Interviewer: The target is a DUF4224 domain-containing protein from Burkholderiaceae: MSNDILTAEELEQITGKKRYSGQAAWFKAQFDVDVPRRGDGSIVMTKDSFEKMLQRRLGVATAAAAPLDLSRPPIYQVSGRRK

The starting binder is a nanobody: EVQLVESGGGLVQPGGSLRLSCAASGRSLSDYDMAWYRQAPGKGRELVAGILFNHITYYADSVKGRFTISRDNAKNTLYLQMNSLRPEDTAVYYCAARDASLPPNYDGSLEELFYWGQGTLVTVSS

Modelled complex:
């Protein structure tokens, strides 16, 4: 379990943005997440939270290393979306 | 249409190394998120490593520091360098790709949005 907060250097490297507002917009664009911010506007993001966001984007449920769906019918019933 | 073909699997002793390749055809992978999954006998498929279209990487805790994901856009190929292999790394390894232009909305299992290869077997045994 990691509660370590991403440093300012890590956030700049991850987002490619120097300004806090740019970093926040980047998270919104890439993950549809409104990130928490400190009073000075800096981002509050734990390493664990960021890794969970990556896992979700890559198609894995967060938390446990659950198997891919073995017993469910096809779950992709999204109107207008590419299959 | 994206087609993915894995290669580079084989039998290797513990502590050894292998490099897996995933050759893509049909479309350029530059706008795709790519991932390696693996499935050990009798277990579910698990995410091993991923690389987003903008080169941000993810590694499962079990492989951090030992495996490196990379891509070569000129060759339209994804790689997984596997070092310090252990018997528990024995699995069929699958390459997967999803179109990164799809919305980040998570309203179901996202692995169904992936194109999948057929897999390559890695056996780590003394």
């Amino acid at each position: 379990m990691s509660n370590d907060i991403l440093t300012a250097e890590e956030l700049e490297q991850i987002t490619g943005k120097k300004r806090y507002s740019g970093q926040a917009a980047w998270f919104k664009a890439q993950f549809d997440v409104d990130v928490p911010r400190r009073g000075d506007g800096s981002i509050v993001m734990t390493k664990d939270s960021f890794e969970k966001m990556l896992q979700r984007r890559l198609g894995v449920a967060t938390a446990a290393a659950a198997p891919l769906d073995l017993s469910r019918p096809p779950i992709y019933q999204v109107s207008g979306r590419r299959k | 249409e994206v087609q993915l073909v894995e290669s580079g699997g084989g039998l290797v002793q513990p502590g050894g190394s292998l490099r897996l390749s995933c050759a893509a055809s049909g479309r350029s992978l530059s706008d795709y998120d790519m991932a390696w999954y693996r499935q050990a006998p009798g277990k579910g498929r698990e995410l091993v490593a991923g690389i987003l279209f903008n080169h941000i990487t993810y590694y499962a805790d079990s492989v951090k520091g030992r495996f490196t994901i990379s891509r070569d856009n000129a060759k339209n190929t994804l790689y997984l360098q596997m070092n310090s292999l252990r018997p528990e790394d024995t699995a069929v390894y699958y390459c997967a790709a999803r179109d990164a232009s799809l919305p980040p909305n998570y309203d179901g299992s996202l692995e169904e949005l992936f194109y999948w290869g057929q897999g390559t077997l890695v056996t780590v045994s003394s």

Where do they meet?

Designer: Mainly along the target helix carrying F50, L54, Q55, R57 and L58. The binder's CDR2 covers it with L52, I56 and Y58, while binder D33 and K64 form salt bridges with target R57 and E51. CDR3 reaches target Q30, F31, D32 and R56. Numbering is sequential along each chain, with no antibody scheme. All structures and binding effects here are computed, not measured.

Interviewer: Is P104→I bad news for binding? This CDR3 proline rests against target Q30, F31 and D32.

Designer: No, the prediction is neutral, so the starting design remains the incumbent, our best so far. In a shifted pose, isoleucine keeps target Q30 and F31 and trades D32 for R57, perhaps an even exchange.

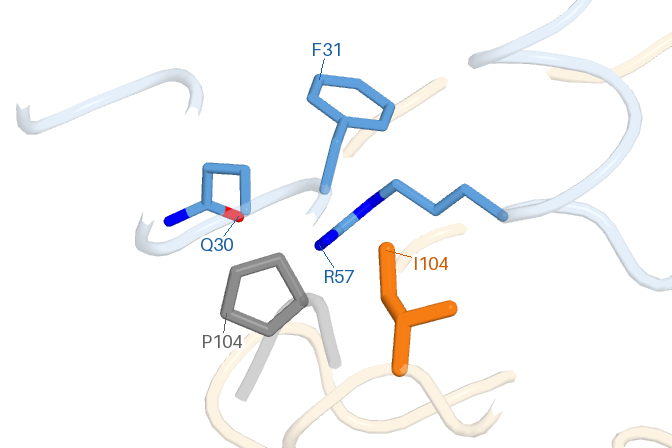
P104→I overlaid in the new pose, with the old side chain gray, the new one orange and target Q30, F31 and R57 blue. In every panel, a dashed line is a polar contact in that particular model; the text counts only contacts that most of the models share.

Interviewer: Its neighbour P103 has no stable target contact. Does P103→G impair binding?

Designer: No, predicted binding is intact, and the incumbent stays. The pose moves, but glycine finds no partner either. Proline's rigidity seems dispensable here.

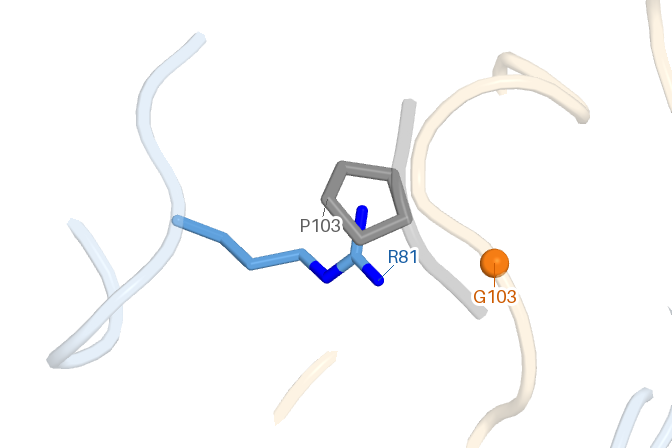
P103→G with target R81.

Interviewer: In CDR3, L110 touches target G59. Is L110→N worth it?

Designer: Not for binding; no change is expected, so leucine stays. Asparagine hydrogen-bonds to the backbone of target R56, but the binder shifts and its P104 loses Q30, F31 and D32. Gain and loss may cancel.

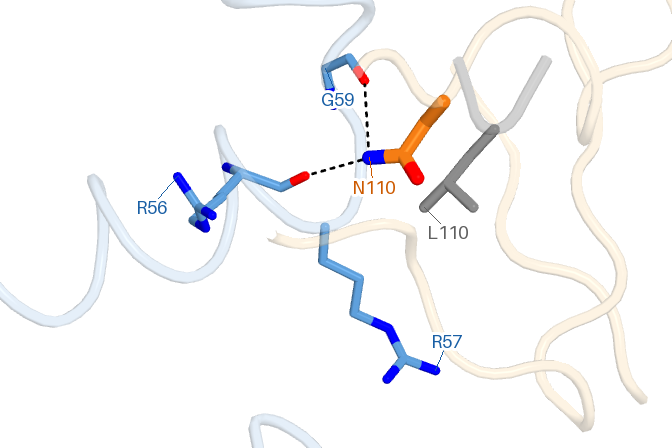
L110→N with target R56, R57 and G59.

Interviewer: E112 in CDR3 only grazes target P74, I75 and Y76. How would you characterise E112→W?

Designer: Essentially unchanged binding is predicted, and it isn't kept. Despite a shift in pose, tryptophan merely brushes target P74 and Y76, probably burying too little surface to matter.

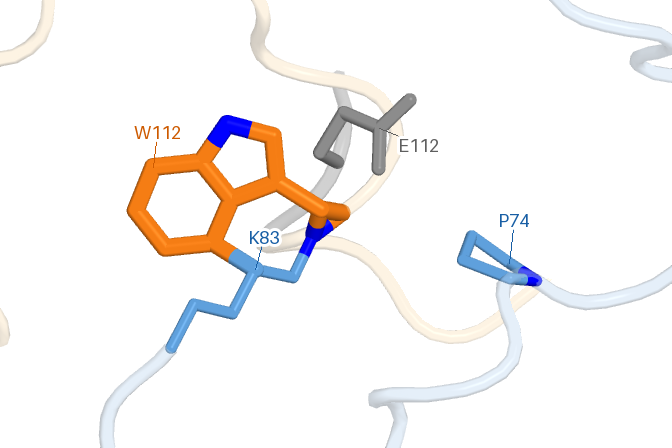
E112→W overlaid in the new pose, with target P74 and K83.

Interviewer: Binder Y58 lies against target L54, Q55 and L58 and hydrogen-bonds to Q55. Does the Y58→Q design bind better or worse than the incumbent?

Designer: Worse; predicted binding drops, so tyrosine stays. No reliable pose emerges. Glutamine can still hydrogen-bond, but presumably cannot cover the target's leucines as an aromatic ring does.

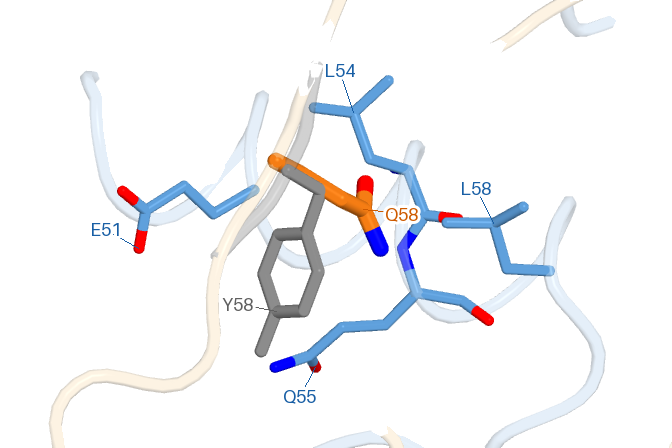
Y58→Q laid onto the earlier pose, with target E51, L54, Q55 and L58.

Interviewer: R27 in CDR1 makes no lasting target contact. How does R27→Y compare with the incumbent?

Designer: It is predicted to match it, and is set aside. The pose changes, but tyrosine also goes unpartnered, apparently too far from the target to contribute.

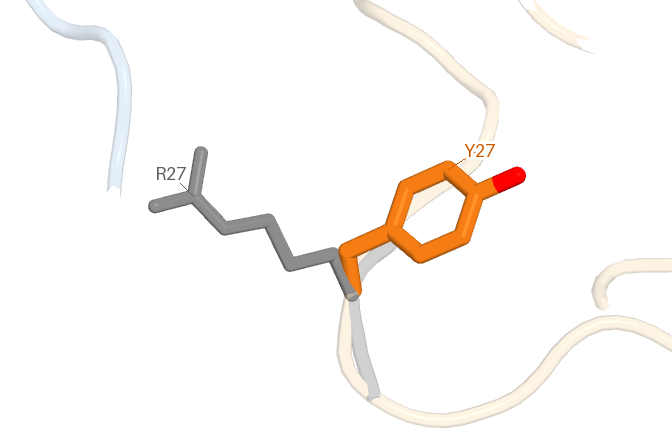
R27→Y overlaid in the new pose, with no target residue close enough to draw.

Interviewer: R98 in CDR3 sits near target R57, positive beside positive. Is R98→W bad news?

Designer: Yes, predicted binding suffers, and arginine stays. The complex is too uncertain to read contacts from. Arginine may support the binder's loop in a way that outweighs any repulsion.

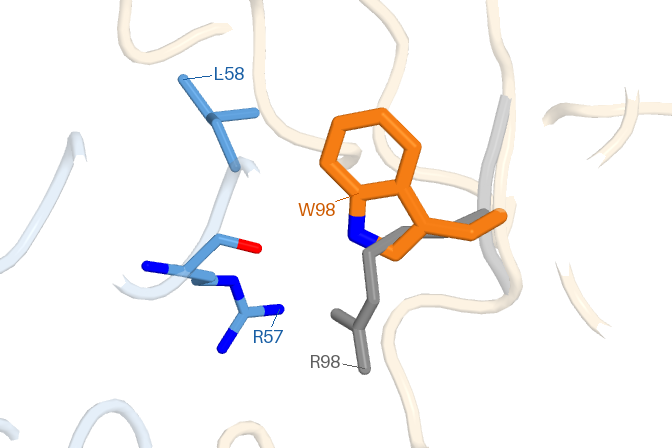
R98→W laid onto the earlier pose, with target R57 and L58.

Interviewer: R98→Q removes the same charge near target R57 with a smaller, polar residue. Does it impair binding?

Designer: Yes, binding is predicted to weaken, again without a dependable pose. Tryptophan's bulk cannot explain both results, so arginine itself seems useful, though its contacts don't show why. It remains.

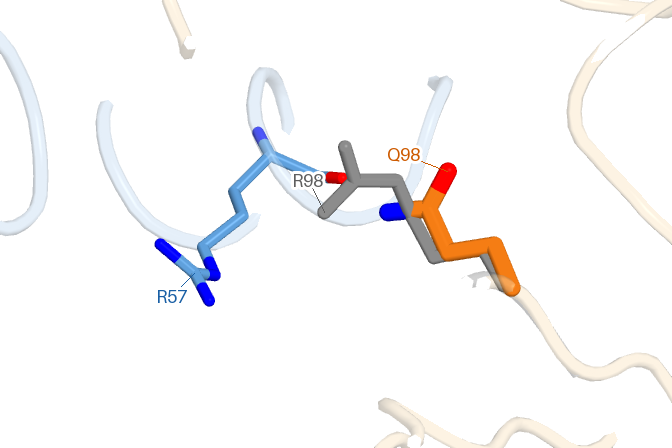
R98→Q laid onto the earlier pose, with target R57.

Interviewer: D107 in CDR3 has no steady partner on the target. Is D107→Y worth it?

Designer: Probably, yes. A gain in binding is predicted, and this design becomes the incumbent. The pose adjusts and tyrosine hydrogen-bonds to target R56. That bond need not be the cause: exchanging a charged side chain for a larger, more hydrophobic one may help the loop settle.

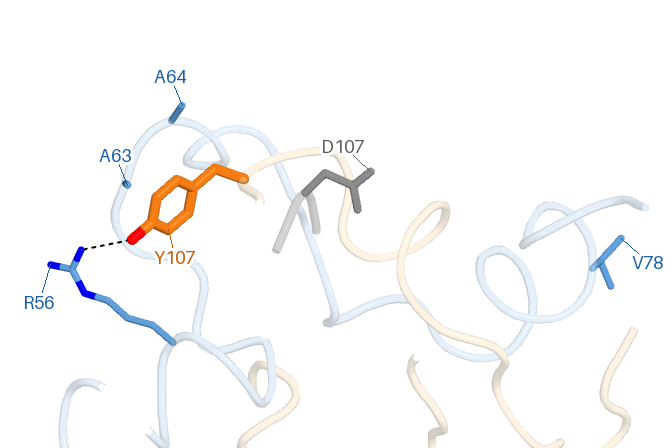
D107→Y with target R56, A63, A64 and V78.

Interviewer: Next door, binder G108 also lacks a stable contact. How would you characterise G108→L?

Designer: Greatly improved binding is predicted, so the incumbent now carries Y107 and L108. Leucine itself makes no consistent contact, but the binder repositions. Its Y106 now packs against target F31 and hydrogen-bonds to that residue's backbone. Binder I56 regains target I14 and leaves W26, while binder F114 loses target G59. Leucine is less flexible than glycine, so it may hold CDR3 in a shape that presents Y106 better.

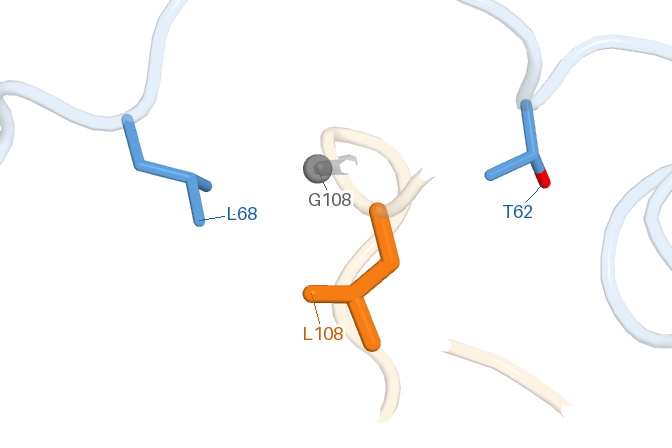
G108→L with target T62 and L68.

Interviewer: N105 in CDR3 doesn't consistently touch the target. Would an N105→Y design bind better or worse?

Designer: Worse; modelled binding drops, and asparagine stays. Tyrosine reaches target I75, but the pose moves and binder P104 loses target D32. The new contact may draw the loop out of a better arrangement.

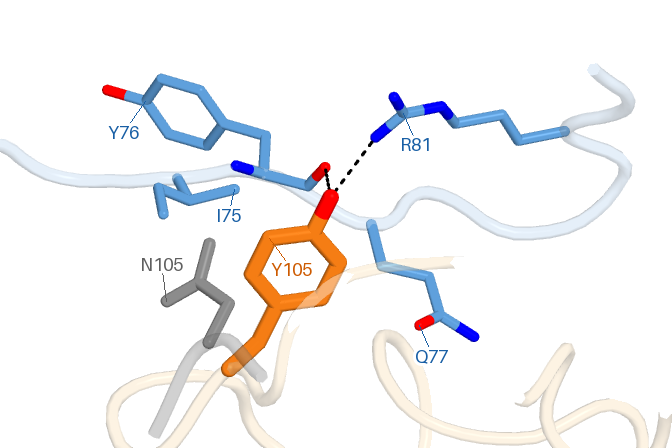
N105→Y overlaid in the new pose, with target I75, Y76, Q77 and R81.

Interviewer: In the incumbent, binder Y107 now leans on target L70. How does Y107→F compare?

Designer: It is expected to match the incumbent, which stays. The pose shifts and phenylalanine holds no steady contact, suggesting that neither the hydroxyl nor the L70 contact is essential.

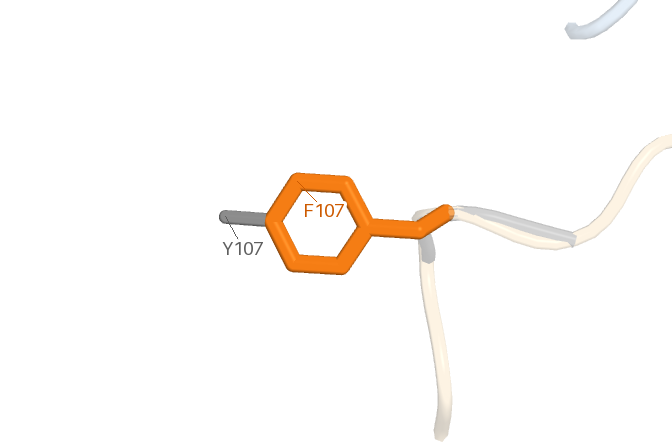
Y107→F overlaid in the new pose, with no target residue close enough to draw.

Interviewer: L52 in CDR2 nestles against target L54, R57 and L58. Is L52→I bad news?

Designer: Yes, computed binding suffers, so leucine is retained. Isoleucine keeps target L54 and L58 but loses R57, even as binder F53 gains target W26, F31 and R57. Branching closer to the backbone probably fits this spot less well, despite the same size.

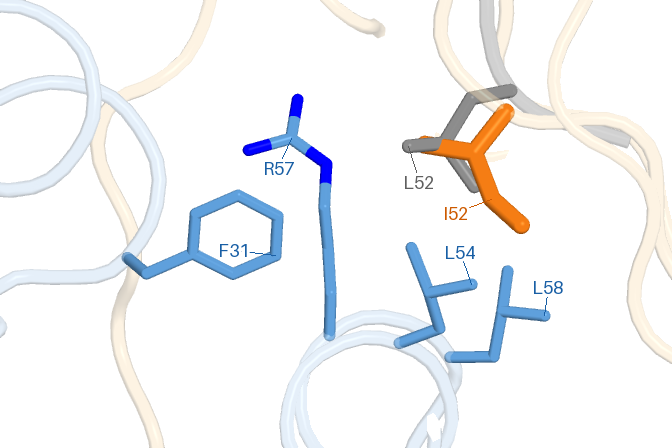
L52→I with target F31, L54, R57 and L58.

Interviewer: Binder Y106 contacts target F31 and R56, with that hydrogen bond to the F31 backbone. Does Y106→W impair binding?

Designer: Yes, a large loss is predicted, and tyrosine stays. In an altered pose, tryptophan keeps target R56 and reaches P74, and binder I56 recovers target W26. But both the packing and the hydrogen bond at F31 disappear. Tyrosine's ring and hydroxyl likely suit that site in a way the larger indole cannot.

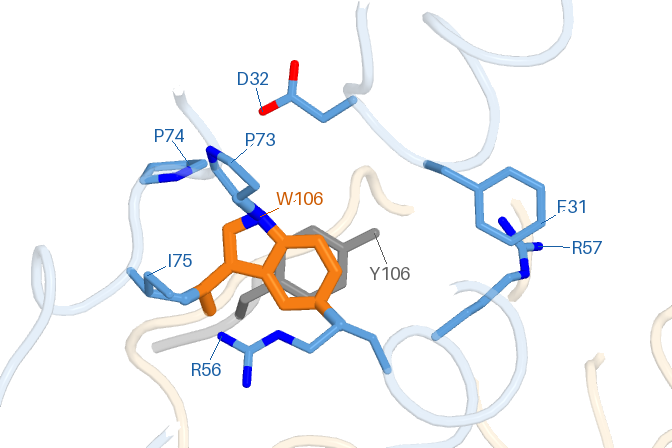
Y106→W overlaid in the new pose, with target residues including F31, R56 and P74.

Interviewer: Back to binder Y107, which touches target L70. Is Y107→L worth it?

Designer: Not for binding; no change is expected, so the incumbent stands. The pose moves and leucine has no stable partner. With L108 present, position 107 apparently needs no aromatic ring.

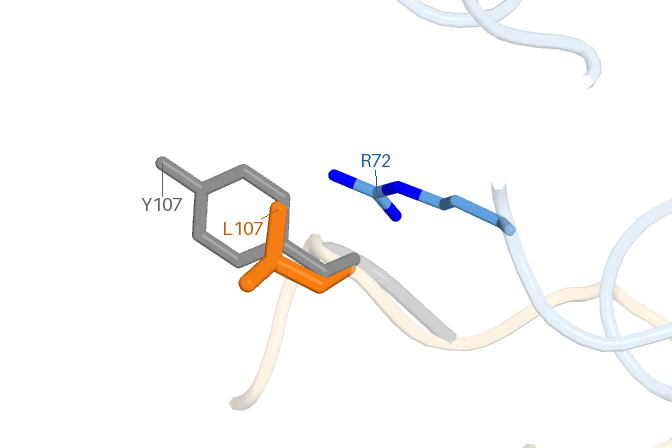
Y107→L overlaid in the new pose, with target R72.

Interviewer: G50 in CDR2 just skims target L58. How would you characterise G50→F?

Designer: Severely impaired binding is predicted, and glycine stays. There is no trustworthy pose, but a large ring here plausibly takes the space that target L58 needs.

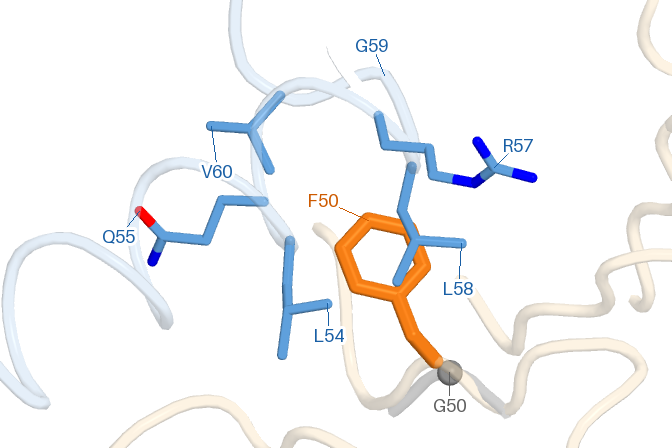
G50→F laid onto the earlier pose, with target residues including L54, R57, L58 and V60.

Interviewer: Which design is best overall?

Designer: The one with the replacements D107→Y and G108→L. Its interface is confidently modelled, and it is predicted to bind far better than the start.

Its sequence is: EVQLVESGGGLVQPGGSLRLSCAASGRSLSDYDMAWYRQAPGKGRELVAGILFNHITYYADSVKGRFTISRDNAKNTLYLQMNSLRPEDTAVYYCAARDASLPPNYYLSLEELFYWGQGTLVTVSS

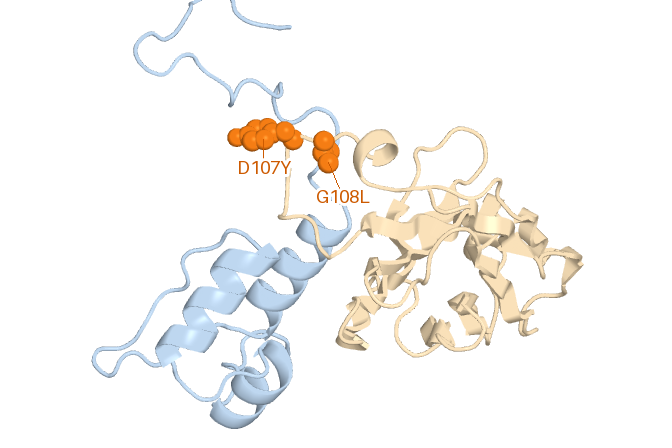
The whole final complex, with the target pale blue, the binder pale orange and the side chains that differ from the start as orange spheres.

Interviewer: So what does this target want from a binder?

Designer: The predictions favor a close hydrophobic fit around target L54 and L58, with leucine at binder position 52, tyrosine at 58 and glycine leaving room at 50. Binder L47, I56 and F114 add packing, and D33 and K64 supply salt bridges, though no replacement tests these.

In CDR3, they favor tyrosine at 106 against target F31, and leucine over glycine at 108, probably for loop shape. Tyrosine, phenylalanine and leucine serve about equally at 107. They argue against bulky rings at binder positions 50 and 105, isoleucine at 52, glutamine at 58 and tryptophan at 106, and against removing R98 merely because it sits near a like charge.